The binder covers a mostly helical surface of a DUF3077 domain-containing protein from Pseudomonas. This surface takes in the target's N-terminal helix, a second helix bearing tryptophan, methionines and leucines, the loop after it, and the C-terminal tip.

Target sequence: MTDLETTIIEQARHELQNLRRALLMPVGDDRIATLASSFWMLSGLTMLASLENSGLSKKAAEELHTLDREAGQAIAAAGLLGAIRKA

Starting binder, a 91-residue minibinder: SKKKKKIIEKAIKYNVKLVDEVYEEAKKKGSEKAAKRLKALKKWIKIFLKRFLKLVEKSDLNLKIVKEFVKRFKYLIKIILEEIKKEIKKQ

Predicted structure:
């Protein structure tokens, strides 16, 4: 894996970790805003991987898609998927 | 809302300008691989931040959240550009 791919995947892992920590925050708007921000950022990195000439391999794109799916599953398990889409 | 829109539009211009500056370095060094990656990055910045703008227009996101998201996005672009600059210099 290239240094660029490693950097992007590490950022995506950071966003997923941030999202998981935010799920432990008190119920309220701050939790929703933090969850949404991390989810959107991770979603954006996955979209970057889908662009022609991004410099991200198919393997790197698959890893990003896996992280994105894990984020969605965590939000859904908390019953917050609708709230995140509204925010 | 007009203030939030202006912040996002300025973020698009700012980040695109940074990418263009590194793109000129790639062209001068003859780094075709980096140049292609920078074109893709510029396209992504425009698409992603325009999608974020539409989300902000449909929602009640407060100004502080928009400012913080833009700040985090600028940091992300900075670290991506630093990696691409390293590849340009290694050629």
């Amino acid at each position: 894996m290239t240094d660029l791919e490693t950097t992007i995947i590490e950022q995506a892992r950071h966003e997923l970790q941030n999202l998981r920590r935010a799920l432990l925050m008190p119920v309220g708007d701050d939790r929703i805003a933090t969850l949404a921000s991390s989810f959107w950022m991770l979603s954006g990195l996955t979209m970057l991987a889908s662009l022609e000439n991004s410099g991200l391999s198919k393997k790197a794109a698959e890893e990003l898609h896996t992280l994105d799916r894990e984020a969605g599953q965590a939000i859904a398990a908390a019953g917050l998927l609708g709230a995140i889409r509204k925010a | 809302s007009k203030k939030k829109k202006k912040i996002i539009e300025k973020a698009i211009k700012y980040n695109v300008k940074l990418v263009d500056e590194v793109y000129e370095e790639a062209k001068k060094k003859g780094s075709e691989k980096a140049a292609k990656r920078l074109k893709a990055l510029k396209k992504w910045i425009k698409i992603f931040l325009k999608r974020f703008l539409k989300l902000v227009e449909k929602s009640d996101l407060n100004l502080k959240i928009v400012k913080e998201f833009v700040k985090r996005f600028k940091y992300l672009i900075k670290i991506i550009l630093e990696e691409i600059k390293k590849e340009i210099k290694k050629q």

All structures and binding outcomes here come from computation, not experiment. Every substitution is in the binder, and each variant is compared with the parent, the best design up to that point.

## Variant 1: position 65

Problem: Ile65, in the binder's third helix, rests against target Ala33. What does Ile65Val do?

Solution: Predicted binding is weaker, and the parent stays. Valine still touches Ala33, and binder Arg72 gains a hydrogen bond to target Ser38, so the contacts do not explain the loss.

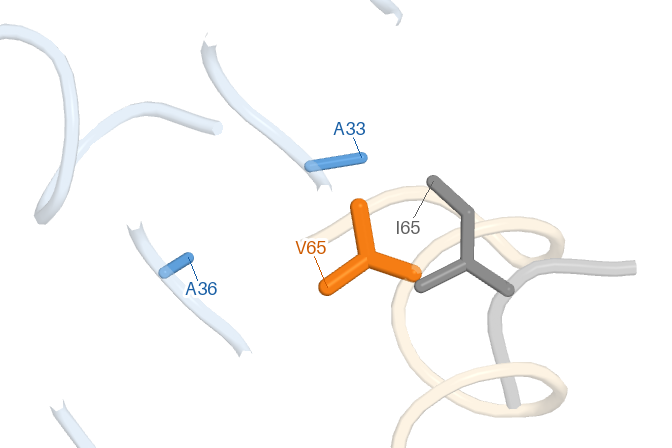
Ile65Val beside target Ala33 and Ala36, with the old side chain gray, the new one orange and target residues blue. Here and below, any dashes link polar atoms that lie close in one sampled model; some don't hold up in repeat predictions, and the text doesn't count them.

## Variant 2: position 48

Problem: Phe48, in the binder's second helix, lies against target Trp40, Gly44 and Met47. How does Phe48Tyr fare?

Solution: The variant is far less likely to bind, by the model, and is dropped. Tyrosine keeps Gly44 and Met47 but trades packing against Trp40 for a hydrogen bond to its backbone. Binder Phe69 also loses target Ser37. Fitting a hydroxyl into this nonpolar patch probably costs more than the bond repays.

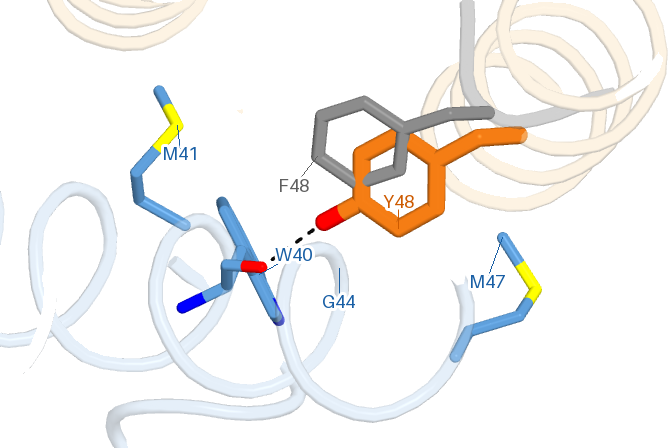
Phe48Tyr with target Trp40, Met41, Gly44 and Met47.

## Variant 3: position 37

Problem: Arg37, in the second helix, touches only Gly55 in the target's loop. What follows from Arg37Ile?

Solution: This variant outperforms the parent in silico and replaces it. Isoleucine keeps Gly55 and adds target Leu4 and Ser54, while binder Leu76 gains target Met41. A hydrophobic side chain plausibly suits the space beside Leu4 better than a charge with no partner.

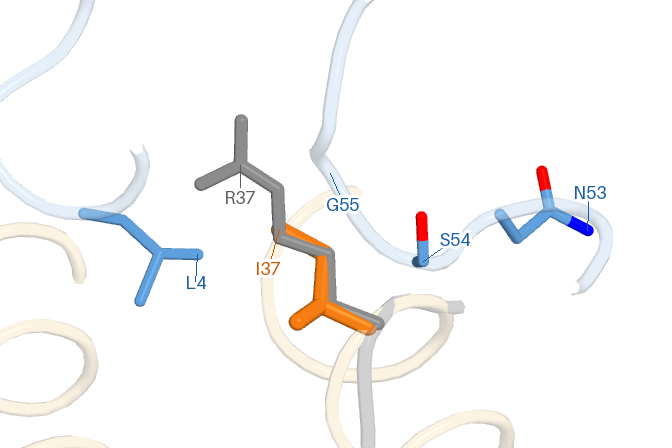
Arg37Ile with target Leu4, Asn53, Ser54 and Gly55.

## Variant 4: position 72

Problem: Arg72, in the third helix, forms a salt bridge with target Glu15 and a hydrogen bond with target Ser37. What is the effect of Arg72Lys?

Solution: Predicted binding is about the same, so arginine stays. Lysine preserves both interactions and touches target Met41, which binder Leu76 loses. Either positive side chain appears able to serve Glu15.

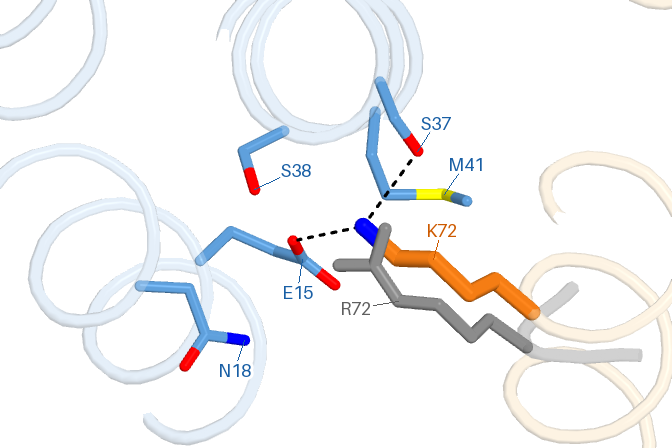
Arg72Lys with target Glu15, Ser37, Ser38 and Met41.

## Variant 5: position 40

Problem: Ala40, in the second helix, only grazes the target loop from Leu51 to Ser54. What happens with Ala40Leu?

Solution: It is predicted to diminish binding sharply and is not kept. Leucine meets Leu51 and Ser54, but binder Ile37 loses target Ser54 and Gly55, and binder Trp44 loses target Leu45. The extra bulk may prop the helix away from the target.

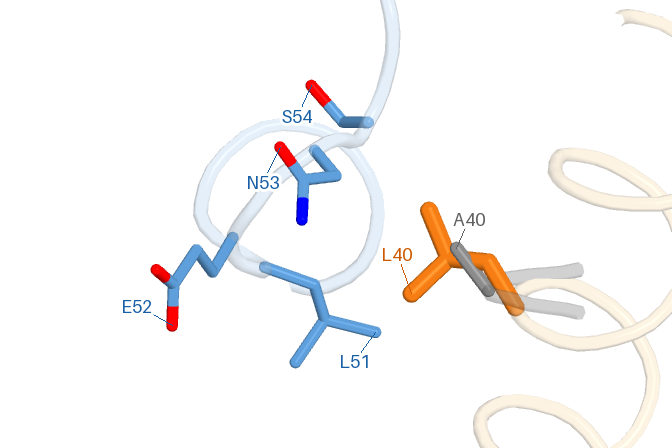
Ala40Leu with target Leu51, Glu52, Asn53 and Ser54.

## Variant 6: positions 44, 69 and 83

Problem: Binder Trp44 covers target Gly44, Leu45, Met47, Leu48 and Leu51, and donates a hydrogen bond to the Gly44 backbone. In the third helix, Phe69 contacts target Ser37, Trp40 and Met41, and Glu83 contacts target Leu4 and Thr7, near Asp3. How does Trp44Arg + Phe69Trp + Glu83Gln compare?

Solution: The combination underperforms badly in silico, and the parent stands. No reliable bound arrangement emerges, so the new contacts are unknown. A charge in the hydrophobic patch around position 44 is a plausible cause, but the three substitutions cannot be separated.

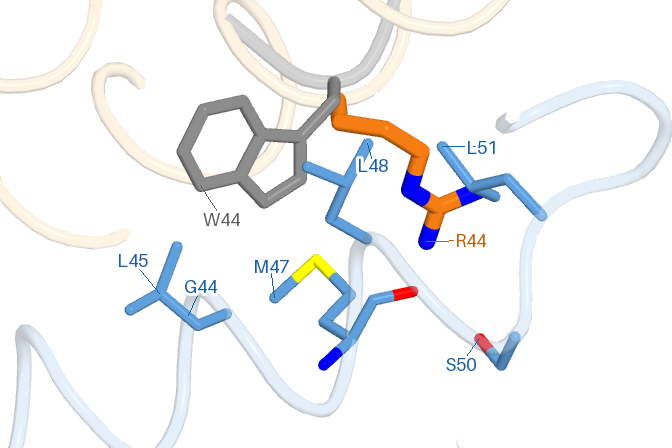
Trp44Arg, with the variant overlaid on the parent's pose, near target Gly44, Leu45, Met47, Leu48 and Leu51.

## Variant 7: position 44

Problem: Trp44, in the second helix, spans the target patch from Gly44 to Leu51. What does Trp44Ile do?

Solution: Predicted binding is much weaker, so tryptophan stays. Isoleucine reaches only target Leu48 and Leu51, the backbone hydrogen bond disappears, and binder Ile37 loses target Ser54 and Gly55. Glycine has no side chain and leaves a flat spot on a helix, which a ring probably covers better than a branched chain.

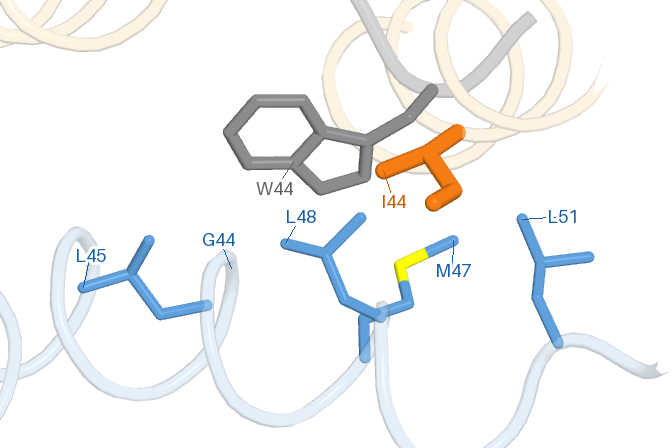
Trp44Ile with target Gly44, Leu45, Met47, Leu48 and Leu51.

## Variant 8: position 55

Problem: Leu55, late in the second helix, leans on target Trp40. What comes of Leu55His?

Solution: The variant is predicted to bind more tightly and becomes the parent. Histidine keeps Trp40, contacts the target's terminal Ala87 and hydrogen bonds to its backbone, although binder Leu61 loses Trp40. A polar ring seems well suited to a spot where an aromatic side chain lies near exposed backbone.

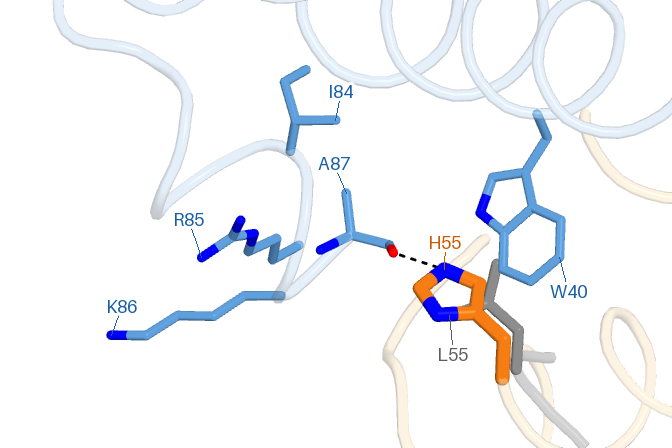
Leu55His with target Trp40, Arg85, Lys86 and Ala87.

## Variant 9: positions 37, 48 and 84

Problem: Binder Ile37 touches target Leu4, Ser54 and Gly55, and binder Phe48 touches target Trp40, Gly44 and Met47. Binder Ile84, in the third helix, also meets Leu4. How does Ile37Trp + Phe48Lys + Ile84Phe fare?

Solution: By the model, this variant is much less likely to bind, and it is discarded. Its placement on the target is too uncertain to read contacts from. Lysine may be unwelcome in the nonpolar patch, or two larger rings may crowd Leu4, but no single substitution can be blamed.

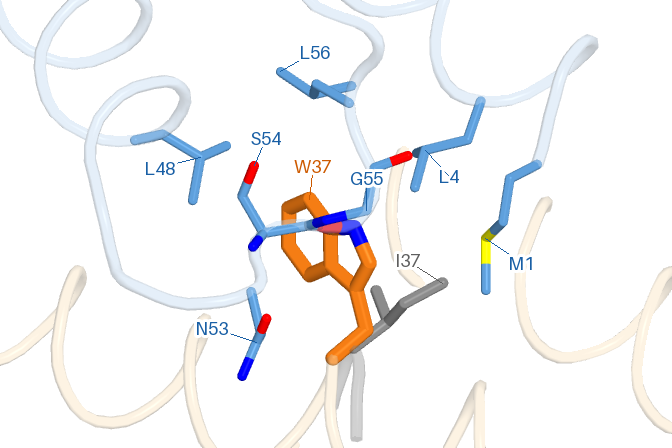
Ile37Trp with target Leu4, Leu48, Asn53, Ser54 and Gly55.

## Variant 10: position 83

Problem: Glu83 lies against target Asp3, Leu4 and Thr7, its negative charge close to that of Asp3. What is the result of Glu83Trp?

Solution: The variant is predicted to bind far more weakly, and glutamate stays. Tryptophan touches Asp3 and Leu4 but not Thr7. Binder Ile84 loses Leu4, and binder Trp44 loses target Leu45. The bulky ring may disturb packing enough to outweigh any relief from charge repulsion.

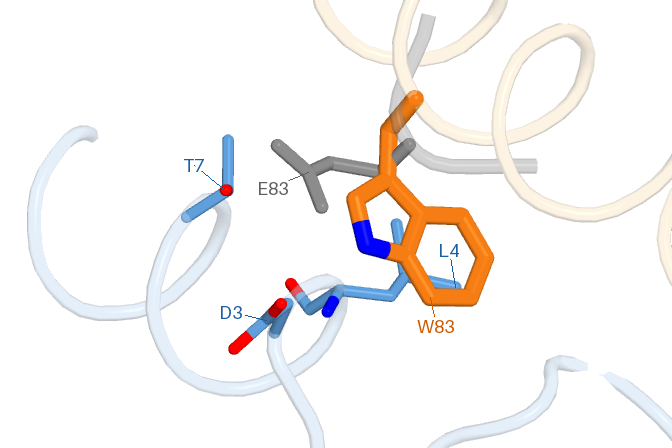
Glu83Trp with target Asp3, Leu4 and Thr7.

## Variant 11: position 72

Problem: In the parent carrying His55, Arg72 pairs with target Glu15 and hydrogen bonds to target Ser37 and Ser38. What does Arg72Lys do here?

Solution: It performs about equally in silico and is not adopted. Lysine keeps the salt bridge and the Ser37 bond, gives up Ser38, and lies against Glu15 and target Met41. The charge pair probably matters more than the exact set of serine bonds.

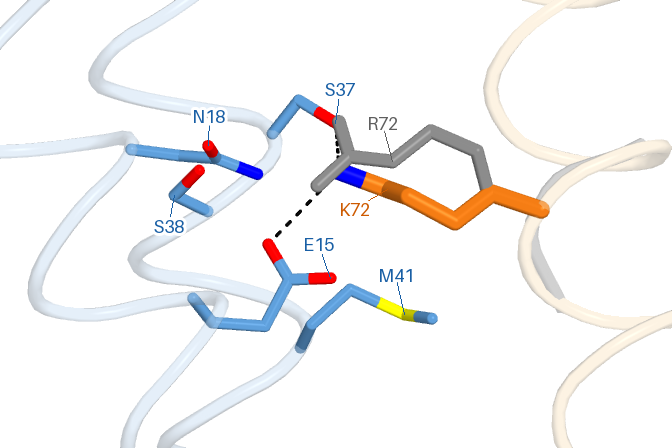
Arg72Lys with target Glu15, Asn18, Ser37, Ser38 and Met41.

## Variant 12: position 44

Problem: Binder Trp44 still covers the patch around target Leu48 and bonds to the backbone of target Gly44. How does Trp44Phe compare?

Solution: Predicted binding is essentially unchanged, and the parent stays. Phenylalanine keeps target Gly44, Met47 and Leu48 but loses Leu45, Leu51 and the hydrogen bond, while binder Ile47 gains Met47. Set beside Trp44Ile, this suggests that an aromatic face matters more than the bond.

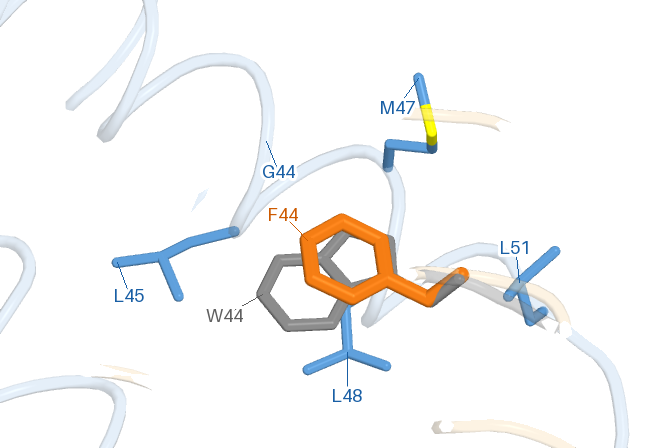
Trp44Phe with target Gly44, Leu45, Met47, Leu48 and Leu51.

## Variant 13: position 40

Problem: Ala40 makes only glancing contact with target Leu51, Glu52, Asn53 and Ser54. What follows from Ala40Asp?

Solution: The variant falls far below the parent in silico and is dropped. Aspartate touches Leu51 and hydrogen bonds to both the backbone and side chain of Asn53. However, binder Ile37 loses target Leu4, and binder Trp44 loses target Leu45. Both leucine and aspartate cost their neighbors contacts, so this position probably has little room to spare.

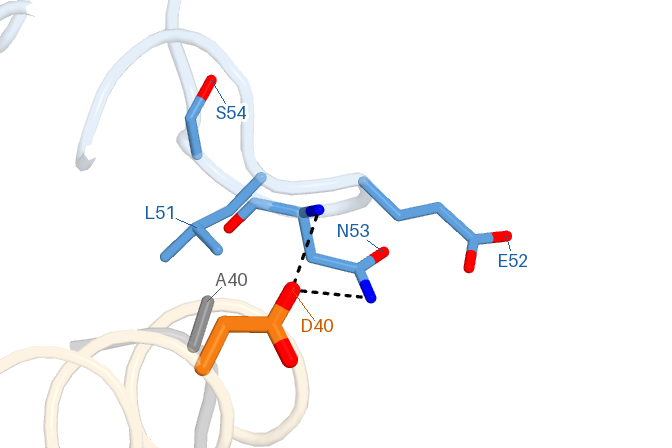
Ala40Asp with target Leu51, Glu52, Asn53 and Ser54.

## Variant 14: position 37

Problem: Ile37 sits against target Leu4, Ser54 and Gly55. What happens with Ile37Tyr?

Solution: The variant is about as likely to bind, by the model, so isoleucine remains. Tyrosine touches the same residues. The site appears to accept either a branched chain or a ring that reaches Leu4 and the loop together.

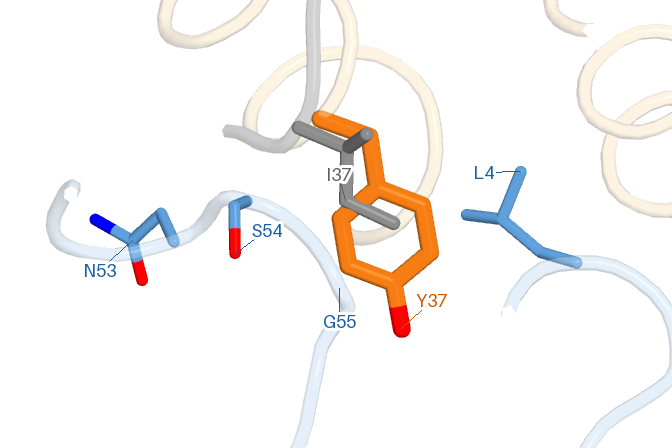
Ile37Tyr with target Leu4, Asn53, Ser54 and Gly55.

## Variant 15: position 73

Problem: Phe73, in the middle of the third helix, rests on target Met41. What does Phe73Pro do?

Solution: It is predicted to diminish binding and is not kept. Proline scarcely reaches Met41. Contacts shift elsewhere too: binder Phe48 gains Met41, but binder Trp44, Arg51 and Ile84 lose target Leu45, Met47 and Leu4, respectively. Proline lacks the backbone NH that a helix uses for hydrogen bonding, so distortion may add to the cost of losing the ring.

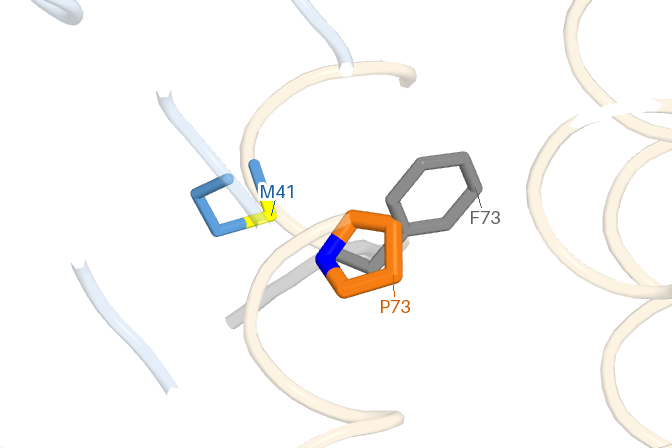
Phe73Pro with target Met41.

## Variant 16: positions 61, 64 and 75

Problem: Leu61, in a binder loop, touches target Ala87. Lys64 and Tyr75, in the third helix, have no consistent contact with the target. How does Leu61Thr + Lys64Leu + Tyr75His fare?

Solution: Predicted binding is stronger, and all three substitutions pass into the new parent. Thr61 keeps Ala87, Leu64 meets target Asp29 and Ala33, and His75 still has no lasting contact. Binder Arg72 gains packing against target Ser37, while binder Glu83 loses packing against target Thr7. The added contact at Leu64 is a possible explanation, but no variant tests it alone.

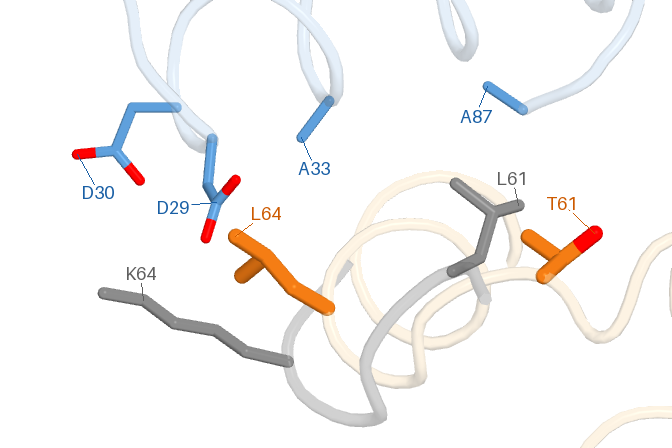
Lys64Leu + Leu61Thr with target Asp29, Asp30, Ala33 and Ala87.

## Variant 17: position 65

Problem: Ile65 now contacts target Ala33, Ala36 and Ala87. What is the effect of Ile65Val in this parent?

Solution: Predicted binding holds roughly level, and isoleucine stays. Valine touches only Ala33. The same substitution underperforms in the starting design, so its cost seems to depend on context. Neighboring binder Leu64, which now also covers Ala33, may compensate.

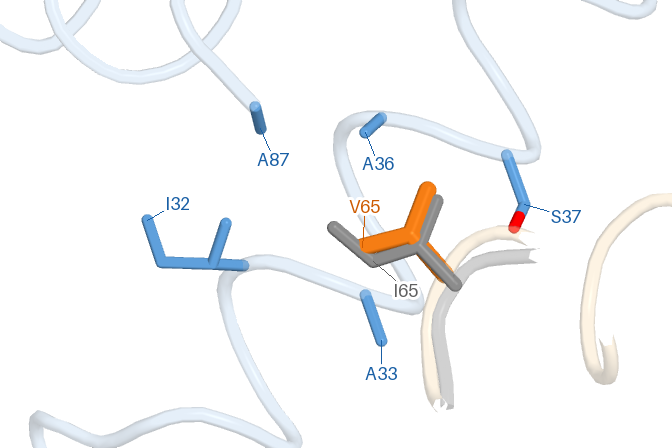
Ile65Val with target Ile32, Ala33, Ala36, Ser37 and Ala87.

## Variant 18: position 59

Problem: Ser59, at the end of the second helix, just brushes target Lys86 and Ala87. What comes of Ser59Gln?

Solution: The two designs are about even in silico, so serine is retained. Glutamine reaches Lys86, but contact with a flexible side chain at the rim of the interface probably adds little.

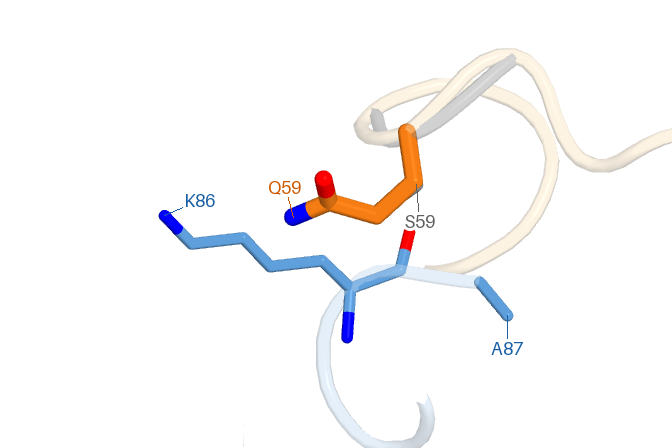
Ser59Gln with target Lys86 and Ala87.

## Variant 19: position 44

Problem: Binder Trp44 retains its backbone hydrogen bond and its contacts with target Gly44, Leu45, Met47, Leu48 and Leu51. What does Trp44Phe do in the current parent?

Solution: It is predicted to bind about as tightly, and the parent stands. Phenylalanine again covers Gly44, Met47 and Leu48 without the hydrogen bond, and binder Glu83 regains packing against target Thr7. The smaller aromatic ring thus appears sufficient in both backgrounds.

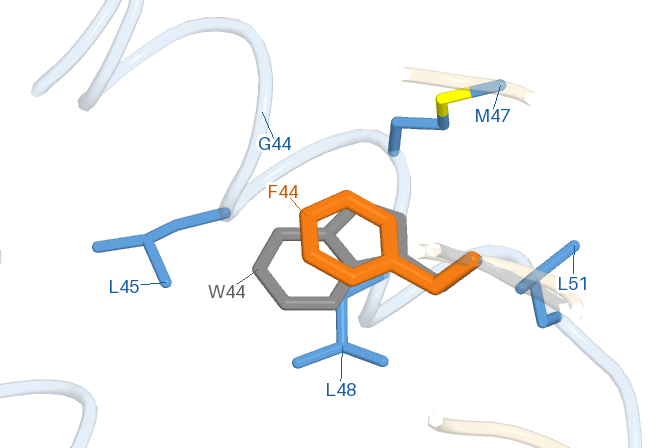
Trp44Phe with target Gly44, Leu45, Met47, Leu48 and Leu51.

## What the target wants

The best design overall is variant 16, which differs from the start by Arg37Ile + Leu55His + Leu61Thr + Lys64Leu + Tyr75His. Its predicted binding is much stronger than the starting design's, and its interface is modelled with confidence.

Final binder: SKKKKKIIEKAIKYNVKLVDEVYEEAKKKGSEKAAKILKALKKWIKIFLKRFLKHVEKSDTNLLIVKEFVKRFKHLIKIILEEIKKEIKKQ

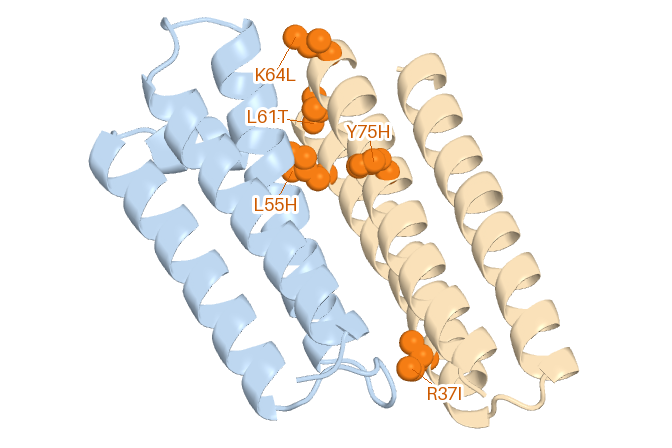
The whole final complex, with the target pale blue, the binder pale orange and side chains that differ from the start as orange spheres.

The predictions favor an aromatic center laid across the target's Trp40 to Leu51 stretch. Binder position 44 takes tryptophan or phenylalanine, and position 48 does better with phenylalanine than tyrosine. Binder Phe52, Phe69, Phe73 and Leu76 extend this cover over target Trp40, Met41 and Leu45, though of these only Phe73 is varied alone.

Around that center, the model favors isoleucine or tyrosine at binder position 37, against target Leu4 and the loop, and a small residue such as alanine at 40. Histidine at 55 links target Trp40 and Ala87, and either arginine or lysine at 72 pairs with target Glu15. Isoleucine is the safer choice at 65, while Thr61, Leu64 and His75 are supported only as a set.

The predictions argue against leucine or aspartate at binder position 40, isoleucine at 44, proline at 73 and tryptophan at 83. Charges at 44 and 48 are suspect, although they appear only in combinations. Above all, a new hydrogen bond or contact tends not to improve predicted binding when it costs the packing around it.